Q: The target is a DUF7718 domain-containing protein from Nitrospirota: MDKEYFLELEEGTIAYIYFKTENGDVVEFVVKLLLMLEGKWHEIMRYDSGHDCPHKDILNINGDVIRKIWYDFLDNGQALTMAITDMKENFEFYKERYQKWLKGN

The starting binder is an antibody Fv: VH: QVQLQQWGAGLLKPSETLSLTCAVYGGSFSNASWSWIRQPPGKGLEWIGEIMPNGITKYNPSLKSRVTISVDTSKNQFSLKLSSVTAADTAVYYCARVVVRSTGSIKINWGQGTLVTVSS VL: DVVMTQSPLSLPVTPGEPASISCRSSQSLLDIQGNNDLDWYLQKPGQSPQLLIYLASNRDSGVPDRFSGSGSGTDFTLKISRVEAEDVGVYYCMQSFEWPYTFGQGTKVEIK

Predicted complex (target, then binder):
């Protein structure tokens, strides 16, 4: 079973959520934090299950991954839940950091 | 608050294409999914499809070869086309704005509905 | 597709009496976040559906407290503690667990 949707965090800030389950277990997921800038959605942070290990990627204004954090102590279900919670609770911090980078820092 | 107003031809002949448009007032256009839902007379409701903020569409498998949902962001409008209609497509058609709130719940704002009748 | 089955399909009531509507899903609606992805709607005559209860048990804003929802997994119940004349219409459960989202057949509540 696949699920794909967008979670509204505030105007111009949404989370893309995708996951796949087999027999009740999460076998694949992607969670992206997206910021609307000048008519286009920009991915500023991503959690995913790639490389056989849940991880978080932080992206710069050019779309490059500048930091990667591994969660090898979590299964995919735990990591997906953590990712969604992180989006809800901390998106303002991530947005402000990214906007400072846009302003020339 | 958010209001949706829909329009389109209400009487079709078999094999024609159903075409409806929905205009959105008083709410964010970019953050939402835009959906069509129908209700045959005296029967239950059926999701037709939706277009998500990233432009990805989801169509009900029972209809997907005949359905197109598109968006005109410059007018804050979205549309439904359903090709090759038959009498089975007679229904009230609703446009809807759909948002998944941070609680995980779905918020739906419904249009007024348009009865589309396909003559025999 | 997830099949939603409502009972009863017709529910004549006397004003002031309680009413209870059952909804059963063909699979569990309990999601990975611990929510039951089940909503209840009322469609009054000539109107579009309006949300009453979301995520099985939460009343939407402005919904009177005589409406309550309960249940988990596959079995869900909507209760009206004291039916009023304005409560007539067709009640639908809807699952949002997987696409396409699906509705129950509807329960027509009317004054007898």
């Amino acid at each position: 079973m696949d699920k794909e949707y967008f979670l509204e965090l505030e105007e111009g800030t949404i989370a893309y959520i995708y996951f796949k389950t087999e027999n009740g277990d999460v076998v694949e997921f992607v969670v992206k934090l997206l910021l609307m800038l000048e008519g286009k959605w920009h991915e500023i942070m991503r959690y995913d299950s790639g490389h056989d290990c849940p991880h978080k990627d932080i992206l710069n204004i050019n779309g490059d991954v500048i930091r990667k954090i591994w969660y090898d102590f979590l299964d995919n279900g735990q990591a997906l839940t953590m990712a969604i919670t992180d989006m809800k609770e901390n998106f303002e911090f991530y947005k402000e950091r990214y906007q400072k980078w846009l302003k020339g820092n | 608050q958010v209001q949706l107003q829909q329009w389109g031809a209400g009487l079709l002949k078999p094999s024609e294409t159903l075409s409806l448009t929905c205009a959105v007032y008083g709410g964010s256009f970019s953050n939402a999914s835009w959906s069509w839902i129908r209700q045959p007379p005296g029967k239950g409701l059926e999701w037709i499809g939706e277009i998500m903020p990233n432009g990805i569409t989801k169509y009900n498998p029972s209809l997907k070869s005949r359905v197109t949902i598109s968006v005109d962001t410059s007018k804050n409008q979205f549309s439904l086309k359903l090709s090759s209609v038959t009498a089975a497509d007679t229904a009230v058609y609703y446009c809807a704005r759909v948002v998944v709130r941070s609680t995980g719940s779905i918020k739906i704002n419904w249009g007024q509905g348009t009865l589309v009748t396909v003559s025999s | 597709d997830v099949v939603m089955t409502q009972s009863p399909l017709s529910l004549p009531v006397t004003p002031g009496e309680p009413a209870s509507i059952s909804c059963r899903s063909s699979q569990s609606l309990l999601d990975i976040q611990g929510n039951n992805d089940l909503d209840w709607y009322l469609q009054k005559p000539g109107q579009s559906p309006q949300l009453l209860i979301y995520l099985a048990s939460n009343r939407d804003s402005g919904v009177p407290d005589r409406f309550s929802g309960s249940g988990s997994g596959t079995d869900f119940t909507l209760k009206i503690s004291r039916v009023e004349a304005e409560d007539v219409g067709v009640y639908y459960c809807m699952q949002s667990f997987e696409w396409p989202y699906t509705f129950g057949q509807g329960t027509k509540v009317e004054i007898k």

Where do they meet?

A: Mainly along the target's strands, around Lys3, Glu4, Phe6 and Glu8, with the light chain also reaching helical Leu80 and Ile84. Binder residues carry H: or L: for heavy or light chain, target residues have no prefix, and numbering is sequential along each chain. All structures and outcomes here are computed predictions, plausible but untested.

Q: Is a candidate with H:serine 30 to asparagine, H:asparagine 54 to aspartate and L:aspartate 60 to alanine predicted to bind more strongly?

A: No, it appears weaker and is dropped. H:Asn30 settles against Met36, which serine only grazed, and L:60 has no steady contact either way. H:Asp54 still touches Phe6. Charge beside that ring may be costly, but no mutation is isolated.

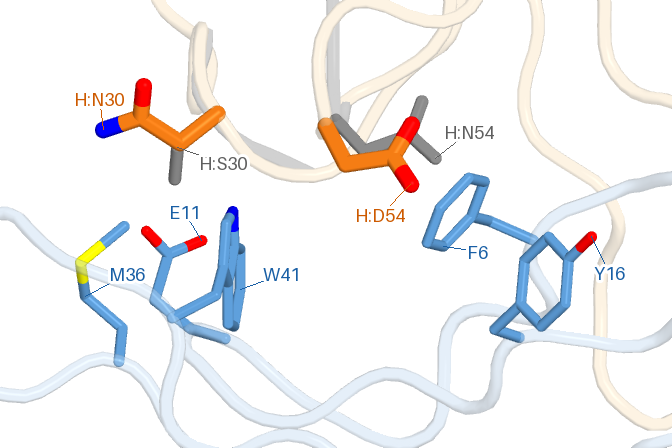
The H:Asn30 and H:Asp54 mutations near Phe6 and Met36, with old side chains gray, new ones orange and target residues blue. Here and below, any dashes link polar atoms that lie close in one sampled model; the text goes by what most predictions agree on, which may be fewer bonds.

Q: What does H:valine 100 to glycine do to the interaction?

A: It is predicted to loosen it greatly. The backbone hydrogen bond with Glu8 survives, but packing on Tyr5 and Leu7 goes, as do two contacts elsewhere. Backbone pairing alone seems insufficient.

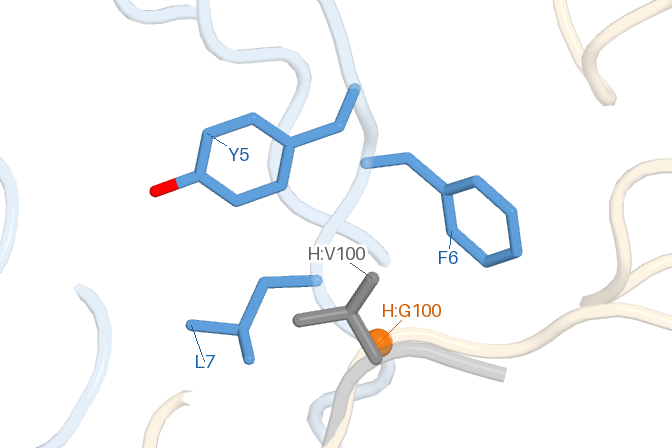
H:Val100 to glycine, beside Tyr5 and Leu7.

Q: How does H:asparagine 54 to phenylalanine compare with the running best?

A: It outperforms it in predicted affinity and takes its place. Asparagine touched only Phe6, whereas the ring also reaches Leu34 and Trp41, probably burying more hydrophobic surface. Nearby, H:Ile56 gains packing on Glu4 and Phe6.

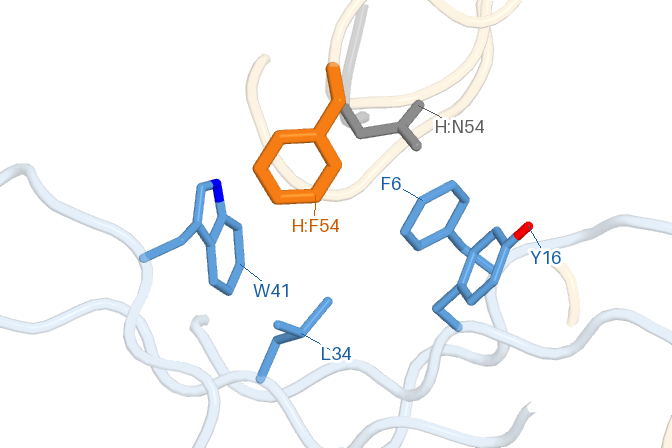
H:Asn54 to phenylalanine, with Phe6, Leu34 and Trp41.

Q: Is the effect of L:phenylalanine 97 to valine positive, negative or null?

A: Null, as modelled, so phenylalanine stays. Valine gives up the packing on Met1 and only brushes Lys3, suggesting that Met1 contributes little.

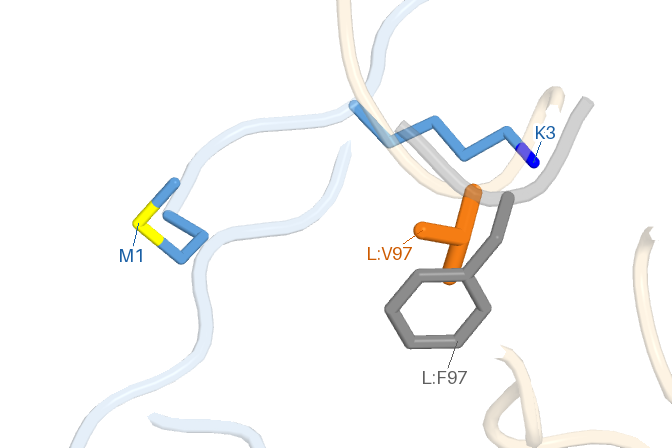
L:Phe97 to valine, near Met1 and Lys3.

Q: Are H:proline 53 to valine, H:valine 100 to tryptophan and L:isoleucine 32 to threonine together predicted to strengthen binding?

A: No, it appears far weaker. The original residues packed against Phe6 and Ile14, Tyr5, and Phe19 and Leu80, respectively. The candidate has no reliable bound arrangement, and the loss cannot be assigned to one mutation.

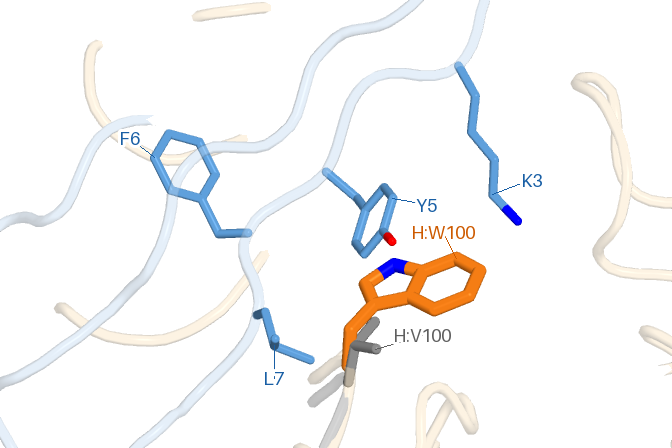
H:Val100 to tryptophan, near Tyr5 and Leu7.

Q: What does H:proline 53 to glutamate do?

A: It loosens the modelled interaction sharply. Glutamate keeps Phe6 and adds packing and a hydrogen bond with Trp41, but loses Ile14. Charge probably suits this nonpolar patch poorly, and proline may also shape the loop.

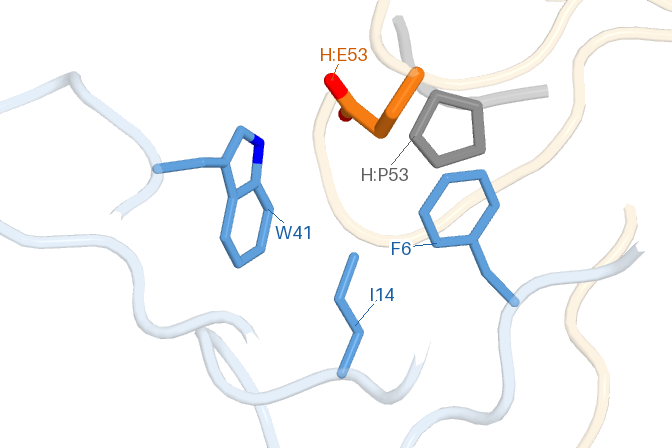
H:Pro53 to glutamate, with Phe6, Ile14 and Trp41.

Q: How does a candidate with H:asparagine 31 to serine, H:phenylalanine 54 to leucine and H:arginine 101 to lysine compare?

A: It closely matches the running best in predicted affinity and is not kept. H:Ser31 retains the Glu8 hydrogen bond but loses Ile14. H:Leu54 holds Phe6 and Trp41 but not Leu34. H:Lys101 forms a salt bridge with Glu8, which arginine hardly reached, and H:Ile56 picks up Tyr16. Gains and losses may cancel.

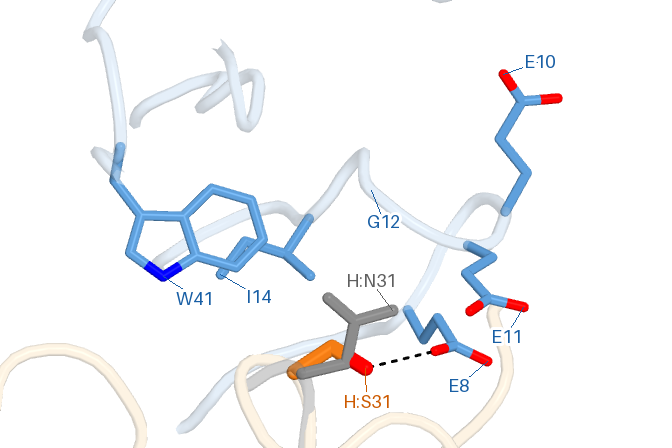
H:Asn31 to serine, near Glu8 and Ile14.

Q: Is H:proline 53 to tyrosine positive, negative or null for affinity?

A: Strongly negative in the prediction, with no dependable docking. Tyrosine may be too bulky for proline's place against Phe6 and Ile14, or the loop may need proline's rigidity.

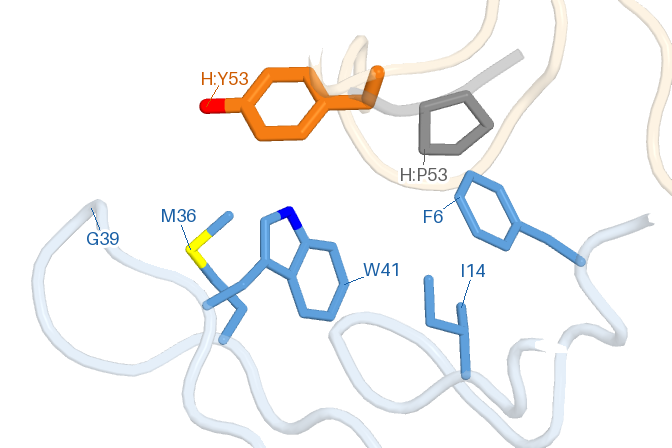
H:Pro53 to tyrosine, near Phe6, Ile14 and Trp41.

Q: Is H:proline 53 to tyrosine predicted to bind more strongly when joined by L:aspartate 37 to leucine and L:phenylalanine 97 to proline?

A: No, it appears far weaker than the running best, again without a credible placement. Leucine cannot make L:Asp37's salt bridge with Lys3, and the ring that touched Met1 is gone. Tyrosine alone was already this disruptive, so little is learned about the light-chain mutations.

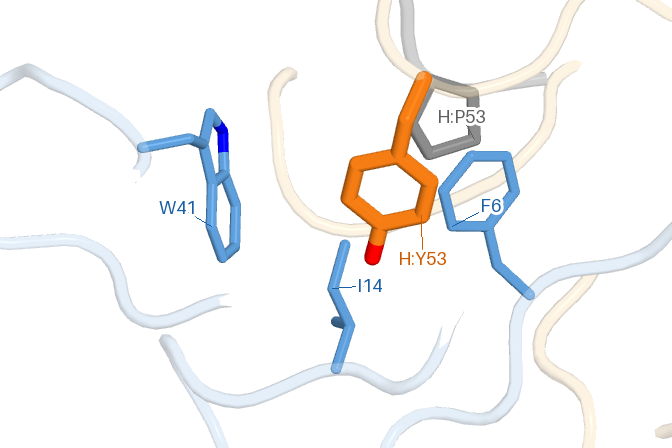
H:Pro53 to tyrosine in this combination, with Phe6, Ile14 and Trp41.

Q: What does H:arginine 101 to leucine do to the interaction?

A: It is expected to loosen it. Both side chains only skim Leu7 and Glu8, so contacts do not explain the loss. Positive charge near acidic Glu8 may help at a distance.

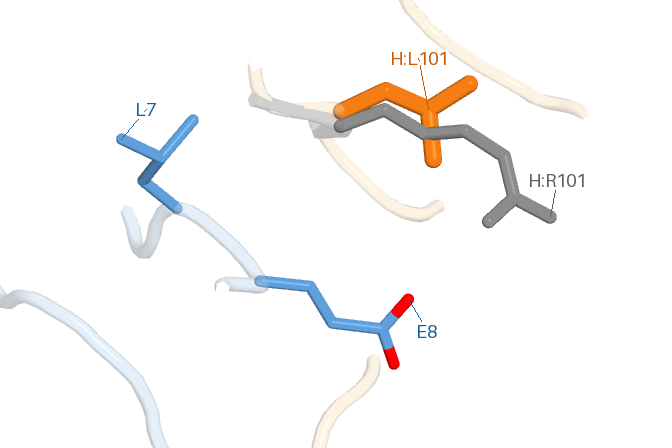
H:Arg101 to leucine, beside Leu7 and Glu8.

Q: How does H:methionine 52 to threonine compare with the running best?

A: It falls far short in predicted affinity, and its position on the target is uncertain. Methionine lay against Phe6, which a short, branched, polar side chain may be unable to cover.

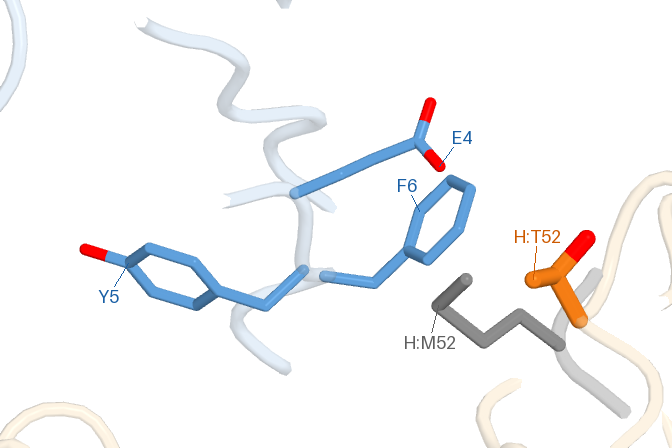
H:Met52 to threonine, near Glu4 and Phe6.

Q: Is H:asparagine 31 to valine positive, negative or null?

A: Strongly negative, as computed. Valine keeps Ile14 and adds Trp41 but cannot hydrogen bond to Glu8, and H:Pro53 loses its contact with Ile14. The branched side chain may disturb its neighbour's fit.

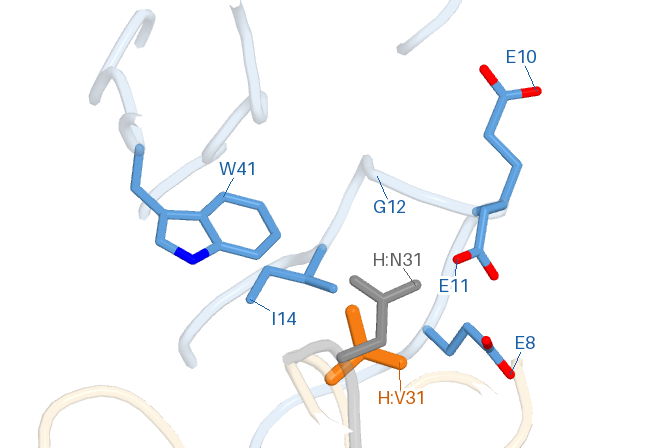
H:Asn31 to valine, with Glu8, Ile14 and Trp41.

Q: Is H:isoleucine 56 to arginine predicted to bind more strongly?

A: No, it appears much weaker. Arginine stays against Glu4 and forms a salt bridge with it, but abandons Phe6. The ion pair apparently cannot replace that hydrophobic packing.

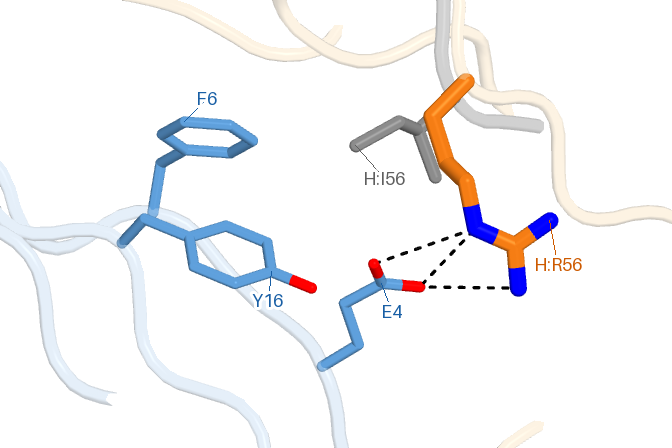
H:Ile56 to arginine, with Glu4 and Phe6.

Q: What does H:valine 100 to phenylalanine do?

A: It tightens the predicted interaction, making this the running best. Valine was packing only on Tyr5, while phenylalanine spans Tyr5 and Leu7 and keeps the backbone bond with Glu8. Together with the glycine result, this suggests the strand rewards hydrophobic cover.

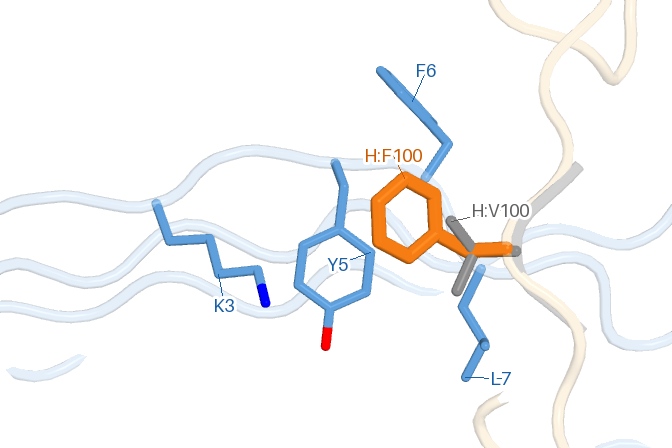
H:Val100 to phenylalanine, beside Tyr5 and Leu7.

Q: How does H:asparagine 31 to serine compare on its own?

A: Its predicted affinity is about level with the running best, so asparagine stays. Serine trades Glu8 and Ile14 for Trp41, and H:Ser28 loses its hydrogen bond to Glu11. Those bonds seem dispensable, so losing the one to Glu8 is unlikely to explain valine's result by itself.

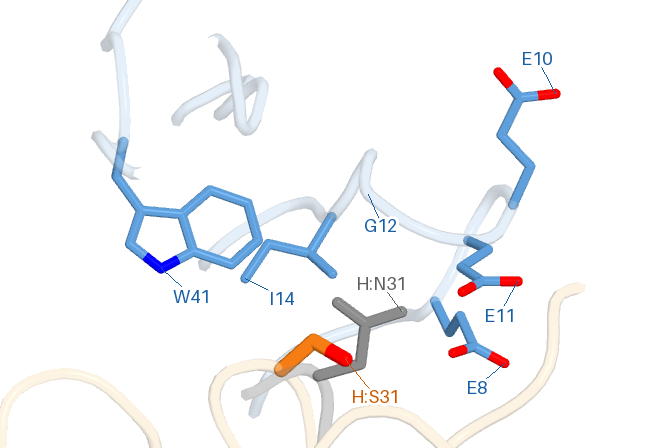
H:Asn31 to serine, with Glu8, Glu11 and Trp41.

Q: Are H:asparagine 31 to arginine, H:valine 99 to lysine and L:isoleucine 32 to leucine jointly positive, negative or null?

A: Strongly negative in the model, which finds no convincing complex. Previously H:Asn31 and H:Val99 both met Glu8, and L:Ile32 touched Val26 and Leu80. Adding positive charge near Glu8 is no guarantee of a fit, though the responsible mutation is unknown.

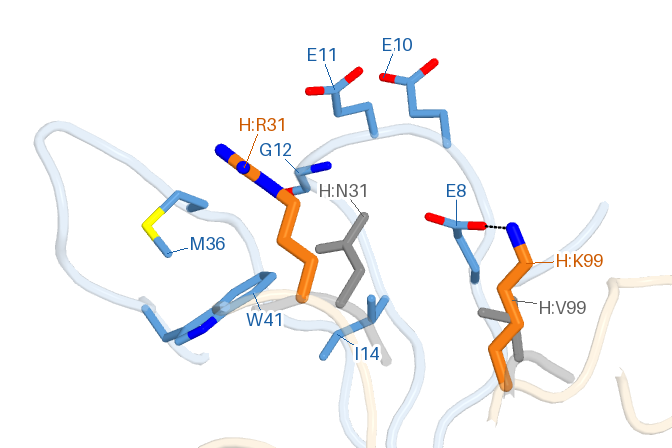
The H:Arg31 and H:Lys99 mutations, near Glu8 and Glu11.

Q: Is a candidate with H:asparagine 31 to tyrosine, L:phenylalanine 97 to valine and L:tryptophan 99 to arginine predicted to bind more strongly?

A: Yes, it appears stronger and becomes the running best. H:Tyr31 leaves Glu8 and Ile14 to lie against Glu11, Gly12 and Trp41. L:Val97 exchanges Met1 packing for a backbone hydrogen bond to Lys3. L:Arg99 hydrogen bonds to Glu4's backbone, where tryptophan had no steady contact.

Elsewhere, H:Lys58 swaps its bond to Glu4's backbone for a salt bridge, H:Arg97 pairs with Glu8, and H:Phe100 reaches Phe6. The contacts of H:Ser28 with Glu11 and H:Val99 with Glu8 go. L:Val97 alone was neutral earlier, which hints at the other two mutations without singling out either.

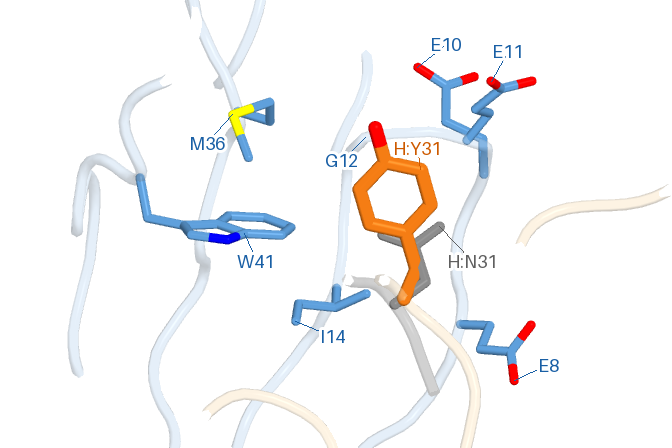
H:Asn31 to tyrosine, with Glu11, Gly12 and Trp41.

Q: Which design is best overall?

A: That last candidate, carrying H:Tyr31, H:Phe54, H:Phe100, L:Val97 and L:Arg99. It has a confidently modelled interface and is predicted to bind far better than the start: VH: QVQLQQWGAGLLKPSETLSLTCAVYGGSFSYASWSWIRQPPGKGLEWIGEIMPFGITKYNPSLKSRVTISVDTSKNQFSLKLSSVTAADTAVYYCARVVFRSTGSIKINWGQGTLVTVSS VL: DVVMTQSPLSLPVTPGEPASISCRSSQSLLDIQGNNDLDWYLQKPGQSPQLLIYLASNRDSGVPDRFSGSGSGTDFTLKISRVEAEDVGVYYCMQSVERPYTFGQGTKVEIK

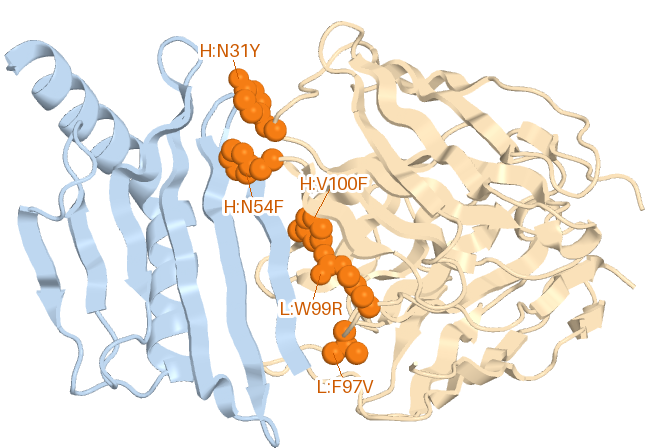
The whole final complex, with the target pale blue, the binder pale orange and the changed side chains as orange spheres.

Q: What does this target want from a binder?

A: The predictions favor hydrophobic cover around Phe6, supplied by H:Met52, H:Pro53, H:Ile56 and a large nonpolar residue at H:54 that extends to Leu34 and Trp41. They also favor phenylalanine at H:100, against Tyr5. These two phenylalanines are the individually supported gains. Tyrosine at H:31 beside Trp41 is supported only in combination, while L:97 tolerates either phenylalanine or valine.

Around that core, the best model pairs H:Lys58 with Glu4, H:Arg97 with Glu8 and L:Asp37 with Lys3, and rests L:Ile32 on Phe19 and Leu80, though none of these is tested alone. A positive side chain seems preferable at H:101.

The predictions argue against replacing H:Pro53, shrinking H:52 or H:100, putting valine at H:31, and introducing charge into the Phe6 patch, even where it gains a hydrogen bond or salt bridge.